# Designing a Minibinder Against an Ig-like Domain

The target is an Ig-like domain-containing protein from Archelosauria, possibly just one domain of it.

Target sequence: MWMLPLWLWILFPGCVAVTGPRMVTGPEGGSVSVTCSYNWGYEMNGKFWCRKRSSVRCSDGFIIRTSGSEAKVQKGRFSIQDNHSLRVFTATMKNLTETDAGTYHCGVVINSWSDPRHAVEVIVSPAPRTATSTSCSWSA

Starting binder sequence: DLSLVEQIIDYLAAQNDEAGLEPYYDYYYRLYKQTGSPDALRIVRKIQRKVQRMQRRRQRAADGGDAADDAADDAADDQ

Folding the sequences together gives this model.
Amino acid sequence: MWMLPLWLWILFPGCVAVTGPRMVTGPEGGSVSVTCSYNWGYEMNGKFWCRKRSSVRCSDGFIIRTSGSEAKVQKGRFSIQDNHSLRVFTATMKNLTETDAGTYHCGVVINSWSDPRHAVEVIVSPAPRTATSTSCSWSA
Amino acid sequence: DLSLVEQIIDYLAAQNDEAGLEPYYDYYYRLYKQTGSPDALRIVRKIQRKVQRMQRRRQRAADGGDAADDAADDAADDQ
Repeated sequence: MWMLPLWLWILFPGCVAVTGPRMVTGPEGGSVSVTCSYNWGYEMNGKFWCRKRSSVRCSDGFIIRTSGSEAKVQKGRFSIQDNHSLRVFTATMKNLTETDAGTYHCGVVINSWSDPRHAVEVIVSPAPRTATSTSCSWSA
Repeated sequence: DLSLVEQIIDYLAAQNDEAGLEPYYDYYYRLYKQTGSPDALRIVRKIQRKVQRMQRRRQRAADGGDAADDAADDAADDQ
């Protein structure tokens, strides 16, 4: 068997600038947090979270972004914070609604034609019902 | 003067040795955060430009991008 670790490293962490989960789920009315990783060298760049329009575009600009520091940025029900030591940033969406479901980008701002990014699907699950359940009489 | 360090960085970048550049970046990045040294920041930004160019090249190659622009950018950085 060959030394696949060398080829594996070429294919995985060294090949892309931003990685993260493909999908996250949060309940309606609750929150979801997405943690994305970036390659070294991007620590001082701003990080962003946006709704996907295409593989390289946001639907309506950045929902929220950092300035390049580790200071947490909060804008309404959205927040984002960078951690340079771990090379990760976390975007959080609170008070989820069904219209929040969809594909988003987490990425790095380099002020050029195409900022490196990773697509994340956000799924919003139904909130638990306040059931006045009559003991769920399904015993027919 | 940090001219030897810059020569080593230029050499490693010319070899596309991204892994070799990382320790120099981490050292000068930490030095900049601790001291605010303008020389450390200059080294950090030099490495940052070279690495981000290499990473964009790799991403474009995976997506079918154009590698010729990276070669021109590398020549400009060597000035």

All structures and binding outcomes here are computed predictions, not measurements.

## Design 1: Position 59

The starting binder is our first template, meaning the best design so far. This design puts glutamate in place of its Gln59, a helix 3 residue that grazes the target's Val16.

The variant is predicted to bind about as well as the template, which stays. Its placement on the target is uncertain, so we cannot say what Glu59 touches.

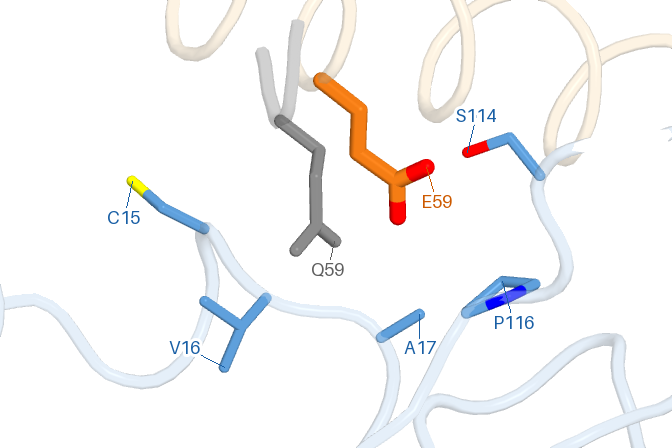
Glutamate in place of Gln59 near the target's Val16 and Ser114, with the old side chain gray, the new one orange and target residues blue. The close-ups each come from a single predicted structure, whose polar contacts are dashed; a bond that most other predictions lack is treated as absent in the text.

## Design 2: Position 60

Phenylalanine goes in place of Arg60, which has no steady contact with the target from helix 3.

Relative to the template, the swap leaves the predicted association essentially unaltered and is set aside. Phe60 finds no lasting partner either, probably explaining why such different chemistry matters so little.

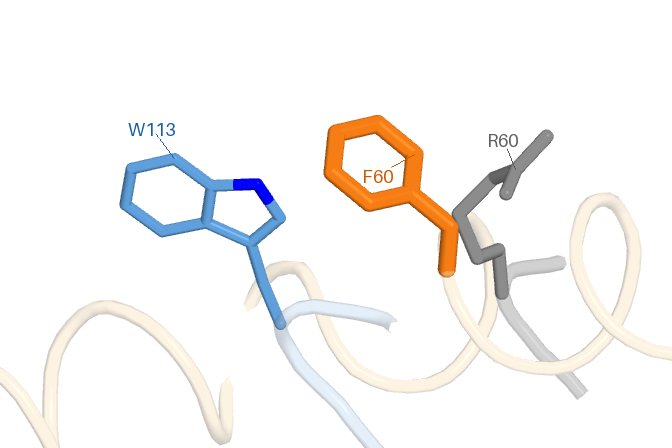
Phenylalanine in place of Arg60, with the target's Trp113.

## Design 3: Position 47

Lysine goes in place of Ile47, a helix 3 residue resting against the target's Trp40.

Predicted binding after this swap is reduced, and the template stays. No reliable pose emerges. A plausible reason is that isoleucine offers the indole ring a compact hydrophobic surface, whereas lysine brings a charge that is costly to bury.

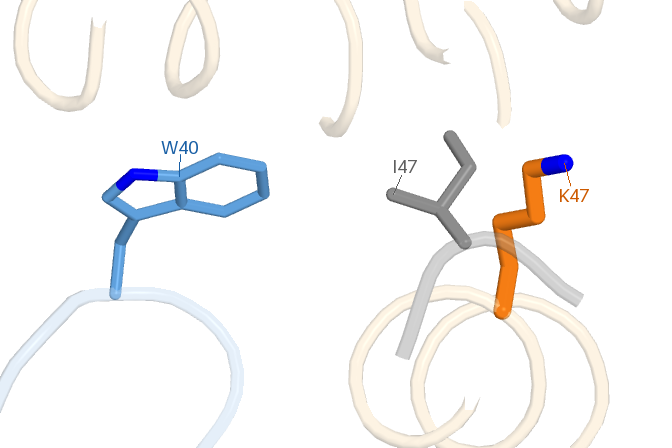
Lysine in place of Ile47 beside the target's Trp40, with the variant laid onto the template's pose.

## Design 4: Positions 18 and 55

Asparagine goes in place of Glu18, which lies against the target's Trp40 from helix 2. Histidine goes in place of Gln55, on helix 3, which touches and hydrogen-bonds to the target's Tyr42.

The variant behaves as an improved binder in the prediction and becomes the template. The pose shifts, and Asn18 only brushes Trp40. His55 meets the target's Ile110 and Pro116 and hydrogen-bonds to the backbone of Ser114, while the binder's Gln52 also reaches Ile110. A ring that can both pack and hydrogen-bond seems well suited to this loop, but neither swap is tested alone.

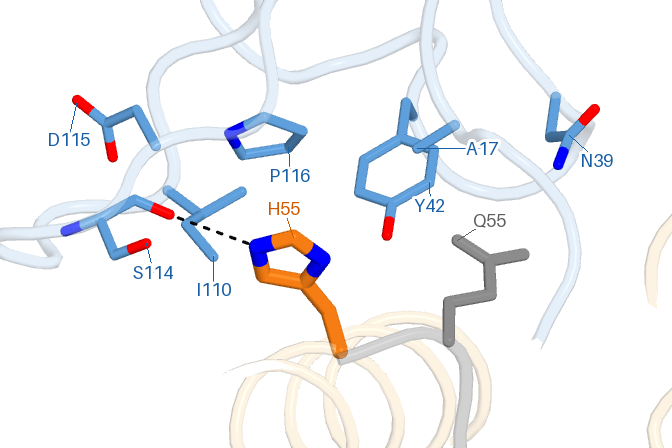
Histidine in place of Gln55, with the target's Tyr42, Ile110, Ser114 and Pro116.

## Design 5: Position 22

Glutamine goes in place of Glu22. This helix 2 residue lies against the target's Trp40, hydrogen-bonds to it, and forms a salt bridge with the target's Arg87.

The predicted association is about the same as the template's, so the swap is not kept. In a shifted pose, Gln22 preserves the packing and hydrogen bond with Trp40 but has no salt bridge. The charge here appears dispensable.

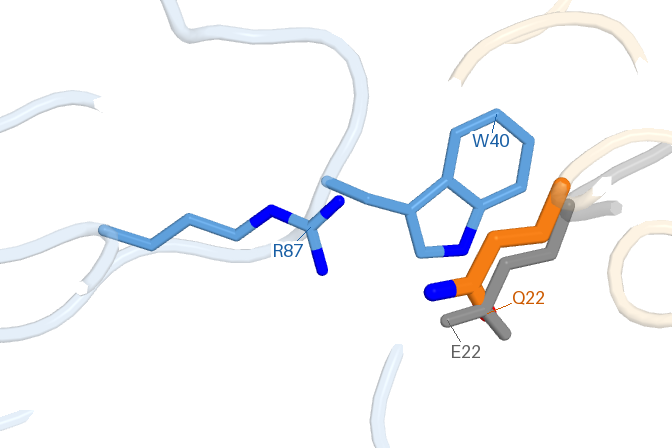
Glutamine in place of Glu22, with the target's Trp40 and Arg87.

## Design 6: Position 33

Proline goes in place of Lys33, a helix 2 residue in faint contact with the target's Glu70 and His84.

Modelled binding is reduced, and the template stands. The variant has no dependable pose. Proline lacks the backbone NH that helical hydrogen bonding needs, so a disturbed helix may matter more than the loss of lysine's light contacts.

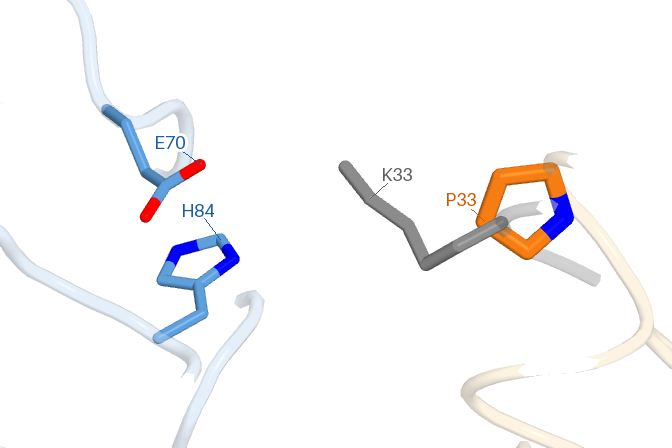
Proline in place of Lys33, with the target's Glu70 and His84.

## Design 7: Positions 21 and 25

Methionine goes in place of Leu21 and phenylalanine in place of Tyr25, both on helix 2. Leu21 leans on the target's Trp40. Tyr25 spans the target's Trp40, Gly41 and Glu43, and hydrogen-bonds to Glu43.

The variant is predicted to be a compromised binder and is dropped. Its position is unresolved. Phenylalanine lacks the hydroxyl for that hydrogen bond, and methionine is more flexible than leucine; either could be responsible.

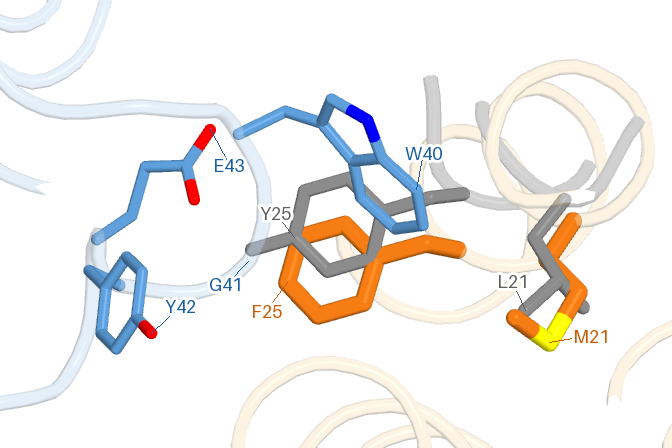
Methionine in place of Leu21 and phenylalanine in place of Tyr25, with the target's Trp40, Gly41 and Glu43.

## Design 8: Positions 22 and 33

Glycine goes in place of Glu22, the partner of the target's Trp40 and Arg87. Glutamine goes in place of Lys33, which skims the target's Glu70 and His84.

Relative to the template, the pair weakens the predicted association and is discarded. The binder cannot be placed with confidence. Since Gln22 was tolerated, the missing salt bridge is an unlikely explanation. Glycine removes the side chain facing Trp40 and tends to loosen helices, though Gln33 may contribute too.

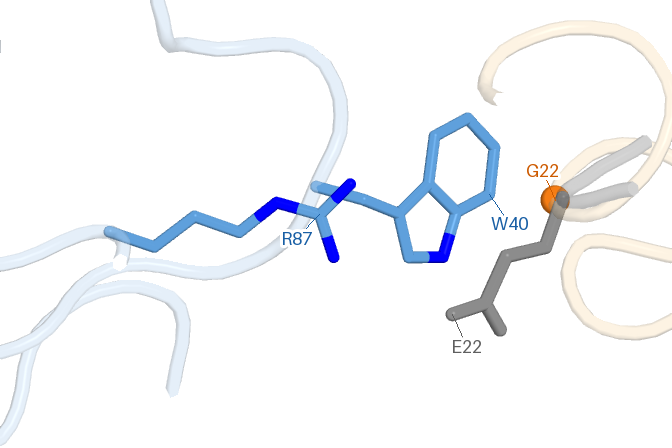
Glycine in place of Glu22, with the target's Trp40 and Arg87.

## Design 9: Position 48

Methionine goes in place of Gln48, on helix 3, which makes only glancing contact with the target's Gly41 and Met44.

Predicted binding improves, and this becomes the template. Met48 settles against Met44, suggesting that this patch prefers a pliable nonpolar chain to an amide. As the pose shifts, the binder's Arg56 reaches the target's Ile110, and Glu22 loses its salt bridge with the target's Arg87.

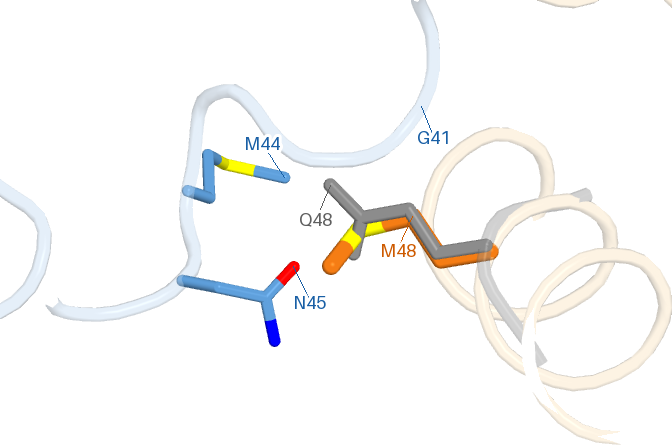
Methionine in place of Gln48, with the target's Gly41, Met44 and Asn45.

## Design 10: Position 66

Glutamate goes in place of Asp66, a binder loop residue with no regular target partner.

The variant is computed to be roughly equivalent to the template, which stays. The pose moves, but Glu66 is likewise unengaged. Lengthening an acidic side chain away from the interface would be expected to do little.

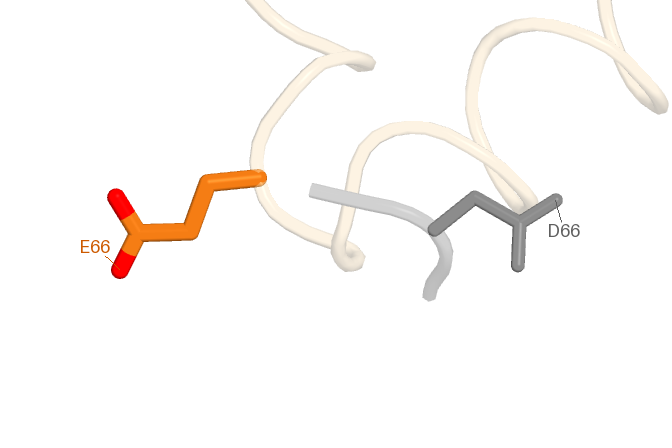
Glutamate in place of Asp66, with the old binder laid onto the new pose and no target residue close enough to draw.

## Design 11: Position 60

Tryptophan goes in place of Arg60, which in the current template lies against the target's Trp113.

The swap makes no real difference to the predicted association and is not adopted. Trp60 touches the same Trp113 in a shifted pose. Arginine and tryptophan can both lie flat on an aromatic ring, so one contact may simply replace a comparable one.

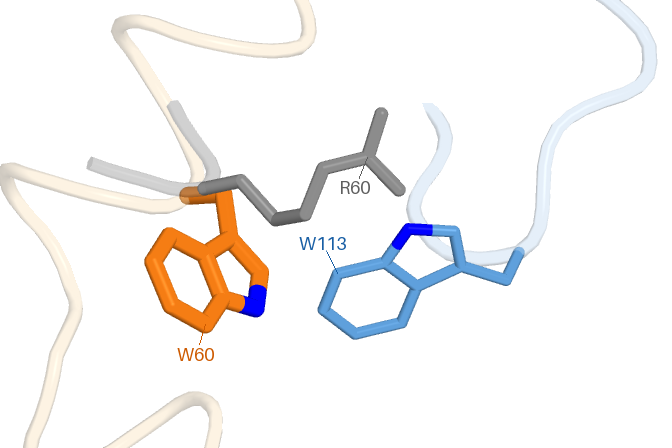
Tryptophan in place of Arg60, beside the target's Trp113.

## Design 12: Position 78

Glutamine goes in place of Asp78, in the binder's tail, which just reaches the target's Arg57.

Predicted binding is, tentatively, unchanged, and we keep the template. Gln78 holds no steady contact, suggesting the old one was worth little. With a shift in pose, the binder's Gln59 meets the target's Ser114, while the binder's Val44 leaves the target's Met44.

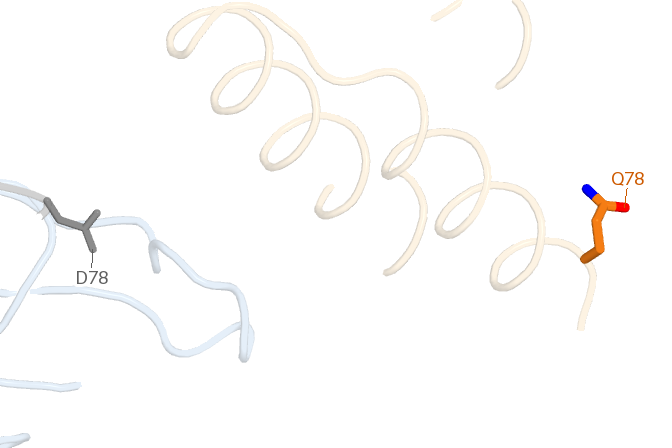
Glutamine in place of Asp78, with the old binder laid onto the new pose and no target residue within drawing range.

## Design 13: Positions 29, 55 and 56

Lysine goes in place of Tyr29, valine in place of His55, and tryptophan in place of Arg56. From helix 2, Tyr29 covers the target's Glu43 and Met44 and hydrogen-bonds to its His84. On helix 3, His55 touches the target's Pro116 and Arg56 its Ile110.

The variant is predicted to be a severely compromised binder and is rejected. No trustworthy pose is found. Losing the rings at 29 and 55 while adding bulk at 56 may disrupt both helices' contacts, but the blame cannot be divided.

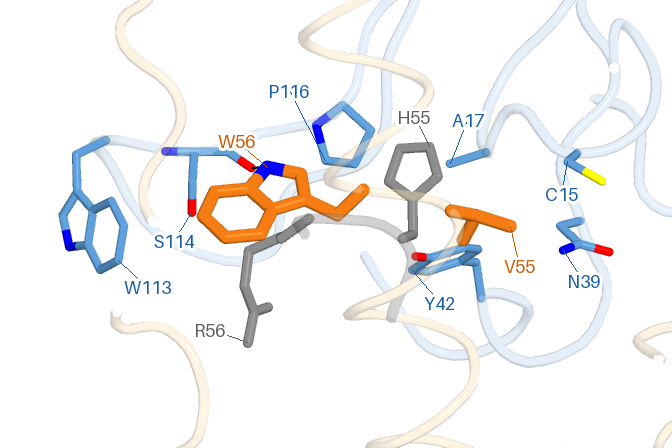
Valine in place of His55 and tryptophan in place of Arg56, with the target's Tyr42, Trp113, Ser114 and Pro116.

## Design 14: Position 59

Alanine goes in place of Gln59, now in light contact with the target's Ser114.

Relative to the template, the swap strengthens the predicted association and is carried forward. Ala59 still only grazes Ser114, but the pose shifts: the binder's His55 regains the target's Ile110 and its hydrogen bond to the Ser114 backbone, while the binder's Val44 loses the target's Met44. A small, helix-favoring residue may let helix 3 seat better, which the glutamine-sized glutamate of design 1 would not do.

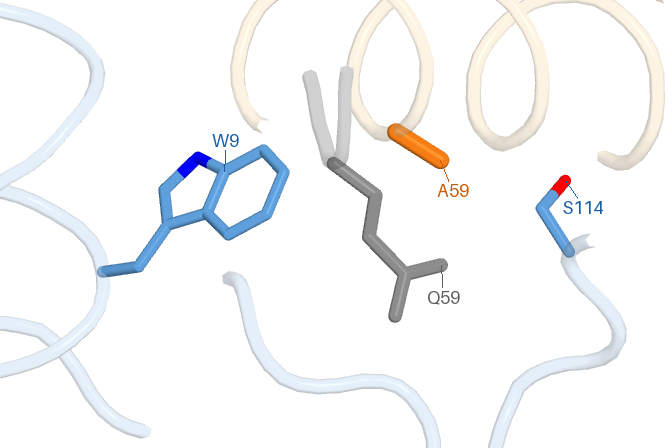
Alanine in place of Gln59, with the target's Trp9 and Ser114.

## Design 15: Positions 25 and 32

Histidine goes in place of Tyr25, which covers the target's Trp40, Gly41 and Glu43 and hydrogen-bonds to Glu43. Phenylalanine goes in place of Tyr32, on helix 2, which brushes the target's Met44.

Predicted binding falls sharply, and the template stays. Yet His25 keeps tyrosine's contacts and adds a hydrogen bond to the Gly41 backbone, while Phe32 has no steady partner. The pose shifts, bringing the binder's Val44 and Met48 against the target's Met44 and Gly41, respectively, and parting Arg56 from the target's Ser112. These contacts do not explain so large a drop.

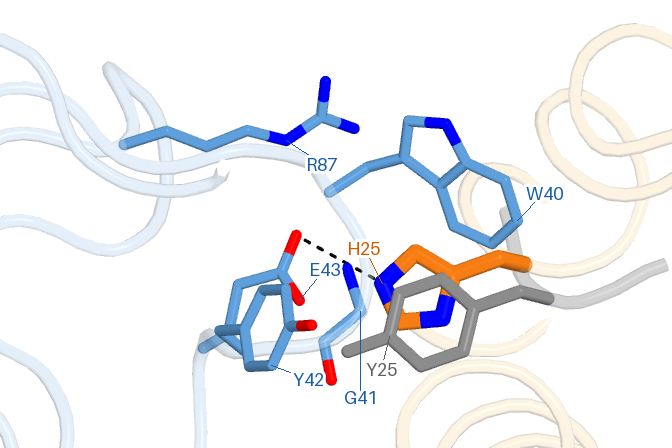
Histidine in place of Tyr25, with the target's Trp40, Gly41 and Glu43.

## Design 16: Position 23

Glutamine goes in place of Pro23, a helix 2 residue without a steady target contact.

The variant is modelled as an improved binder and becomes the template. Gln23 makes no lasting contact either, and hydrogen bonds disappear between Glu22 and the target's Trp40 and between Gln52 and the target's Asn45. The contacts do not account for the gain; removing proline may steady the helix that carries the binder's Leu21, Glu22 and Tyr25.

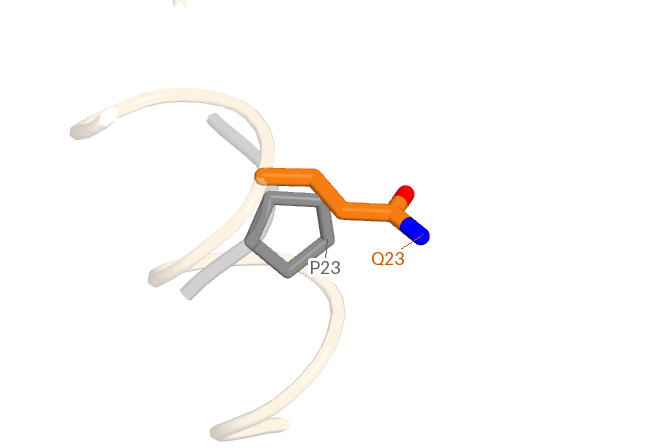
Glutamine in place of Pro23, with no target residue near enough to show.

## Design 17: Positions 21, 48 and 58

Glutamine goes in place of Leu21, arginine in place of Met48, and lysine in place of Arg58. Leu21 rests on the target's Trp40 and Met48 on its Met44, while Arg58, on helix 3, skims its Cys15.

Together the swaps greatly weaken the predicted association, and none is kept. The pose is undetermined. Putting polar or charged groups against both hydrophobic patches is the likely cause, although no swap is isolated.

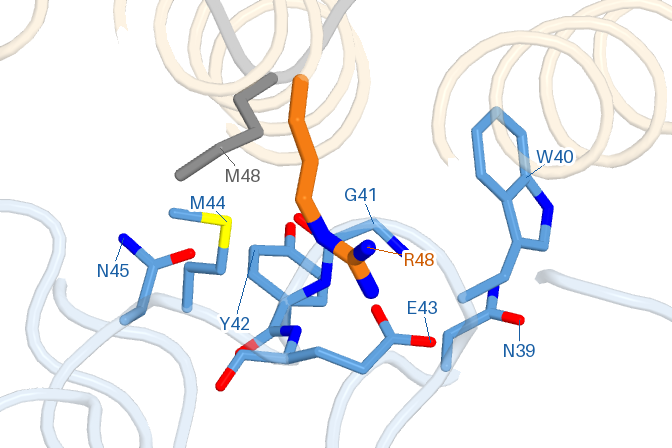
Arginine in place of Met48 near the target's Gly41 and Met44, with the variant laid onto the template's pose.

## Design 18: Position 21

Tryptophan goes in place of Leu21, again the neighbor of the target's Trp40.

Computed binding is greatly reduced, so the template stands. Trp21 still contacts Trp40, and the binder's Glu22 recovers its hydrogen bond there, but the binder's Ala59 and Asp63 lose the target's Trp113. The bulky ring may keep the binder from seating fully. Methionine and glutamine also appeared here in poorer designs, so leucine's shape may matter as well as its hydrophobicity.

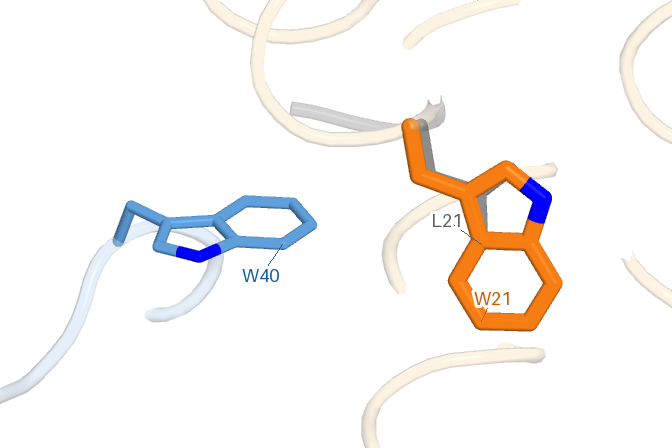
Tryptophan in place of Leu21, beside the target's Trp40.

## Design 19: Positions 22, 29 and 46

Glutamine goes in place of Glu22, phenylalanine in place of Tyr29, and arginine in place of Lys46. Glu22 touches the target's Trp40 and again pairs with its Arg87. Tyr29 covers the target's Glu43 and Met44 and hydrogen-bonds to its His84. Lys46, on helix 3, has no steady partner.

The variant is predicted to be an improved binder, and all three swaps are kept. Gln22 gives up the salt bridge but touches and hydrogen-bonds to Trp40. Phe29 lies against Glu43, Met44 and His84, the binder's Lys33 now hydrogen-bonds to His84, and Arg46 remains unengaged. The ring at 29 thus seems to matter more than its hydroxyl. Gln22 alone was neutral in an earlier template, and no single swap can be credited.

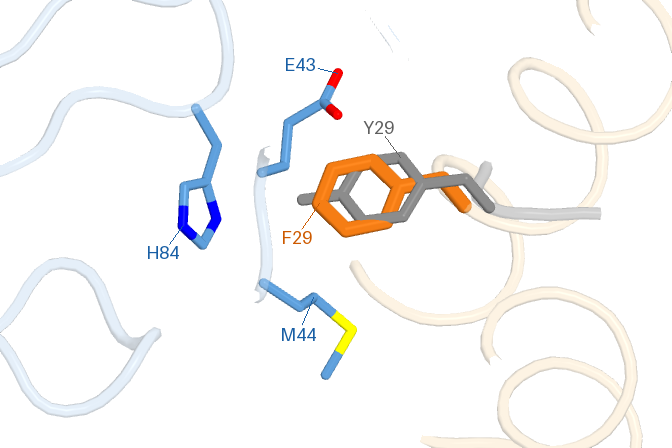
Phenylalanine in place of Tyr29, with the target's Glu43, Met44 and His84.

## What the Target Wants

Design 19 is the best overall, with a confidently modelled interface and far better predicted binding than the start. It carries Asn18, Gln22, Gln23, Phe29, Arg46, Met48, His55 and Ala59.

Final binder sequence: DLSLVEQIIDYLAAQNDNAGLQQYYDYYFRLYKQTGSPDALRIVRRIMRKVQRMHRRRARAADGGDAADDAADDAADDQ

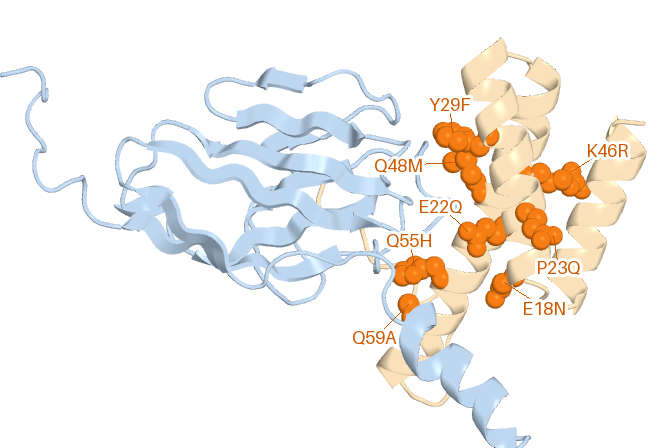
The final complex, with the target pale blue, the binder pale orange, and side chains that differ from the start as orange spheres.

The predictions favor surrounding the target's Trp40 with the binder's aliphatic Leu21, Ile47 and Val51, a hydrogen-bonding residue at 22 that need not be charged, and Tyr25, which also hydrogen-bonds to the target's Glu43. At the target's Met44, they favor a nonpolar cover: methionine at 48 and an aromatic ring at 29, alongside the binder's Tyr32 and Leu41.

Along the target's loop from Ile110 to Pro116, the favored design has histidine at 55 to pack and bond to the backbone, a small residue at 59, and supporting contacts from Gln52, Arg56 and Asp63. It also retains salt bridges from Asp26 and Lys33 to the target's Arg87 and Glu70, respectively.

The predictions argue against charge at 47, excess bulk at 21, and proline in helix 2. Less certainly, since these swaps came in combinations, they discourage replacing Tyr25, glycine at 22, and charge at 29 or 48. The swaps tried at 60, 66 and 78 offer no predicted gain.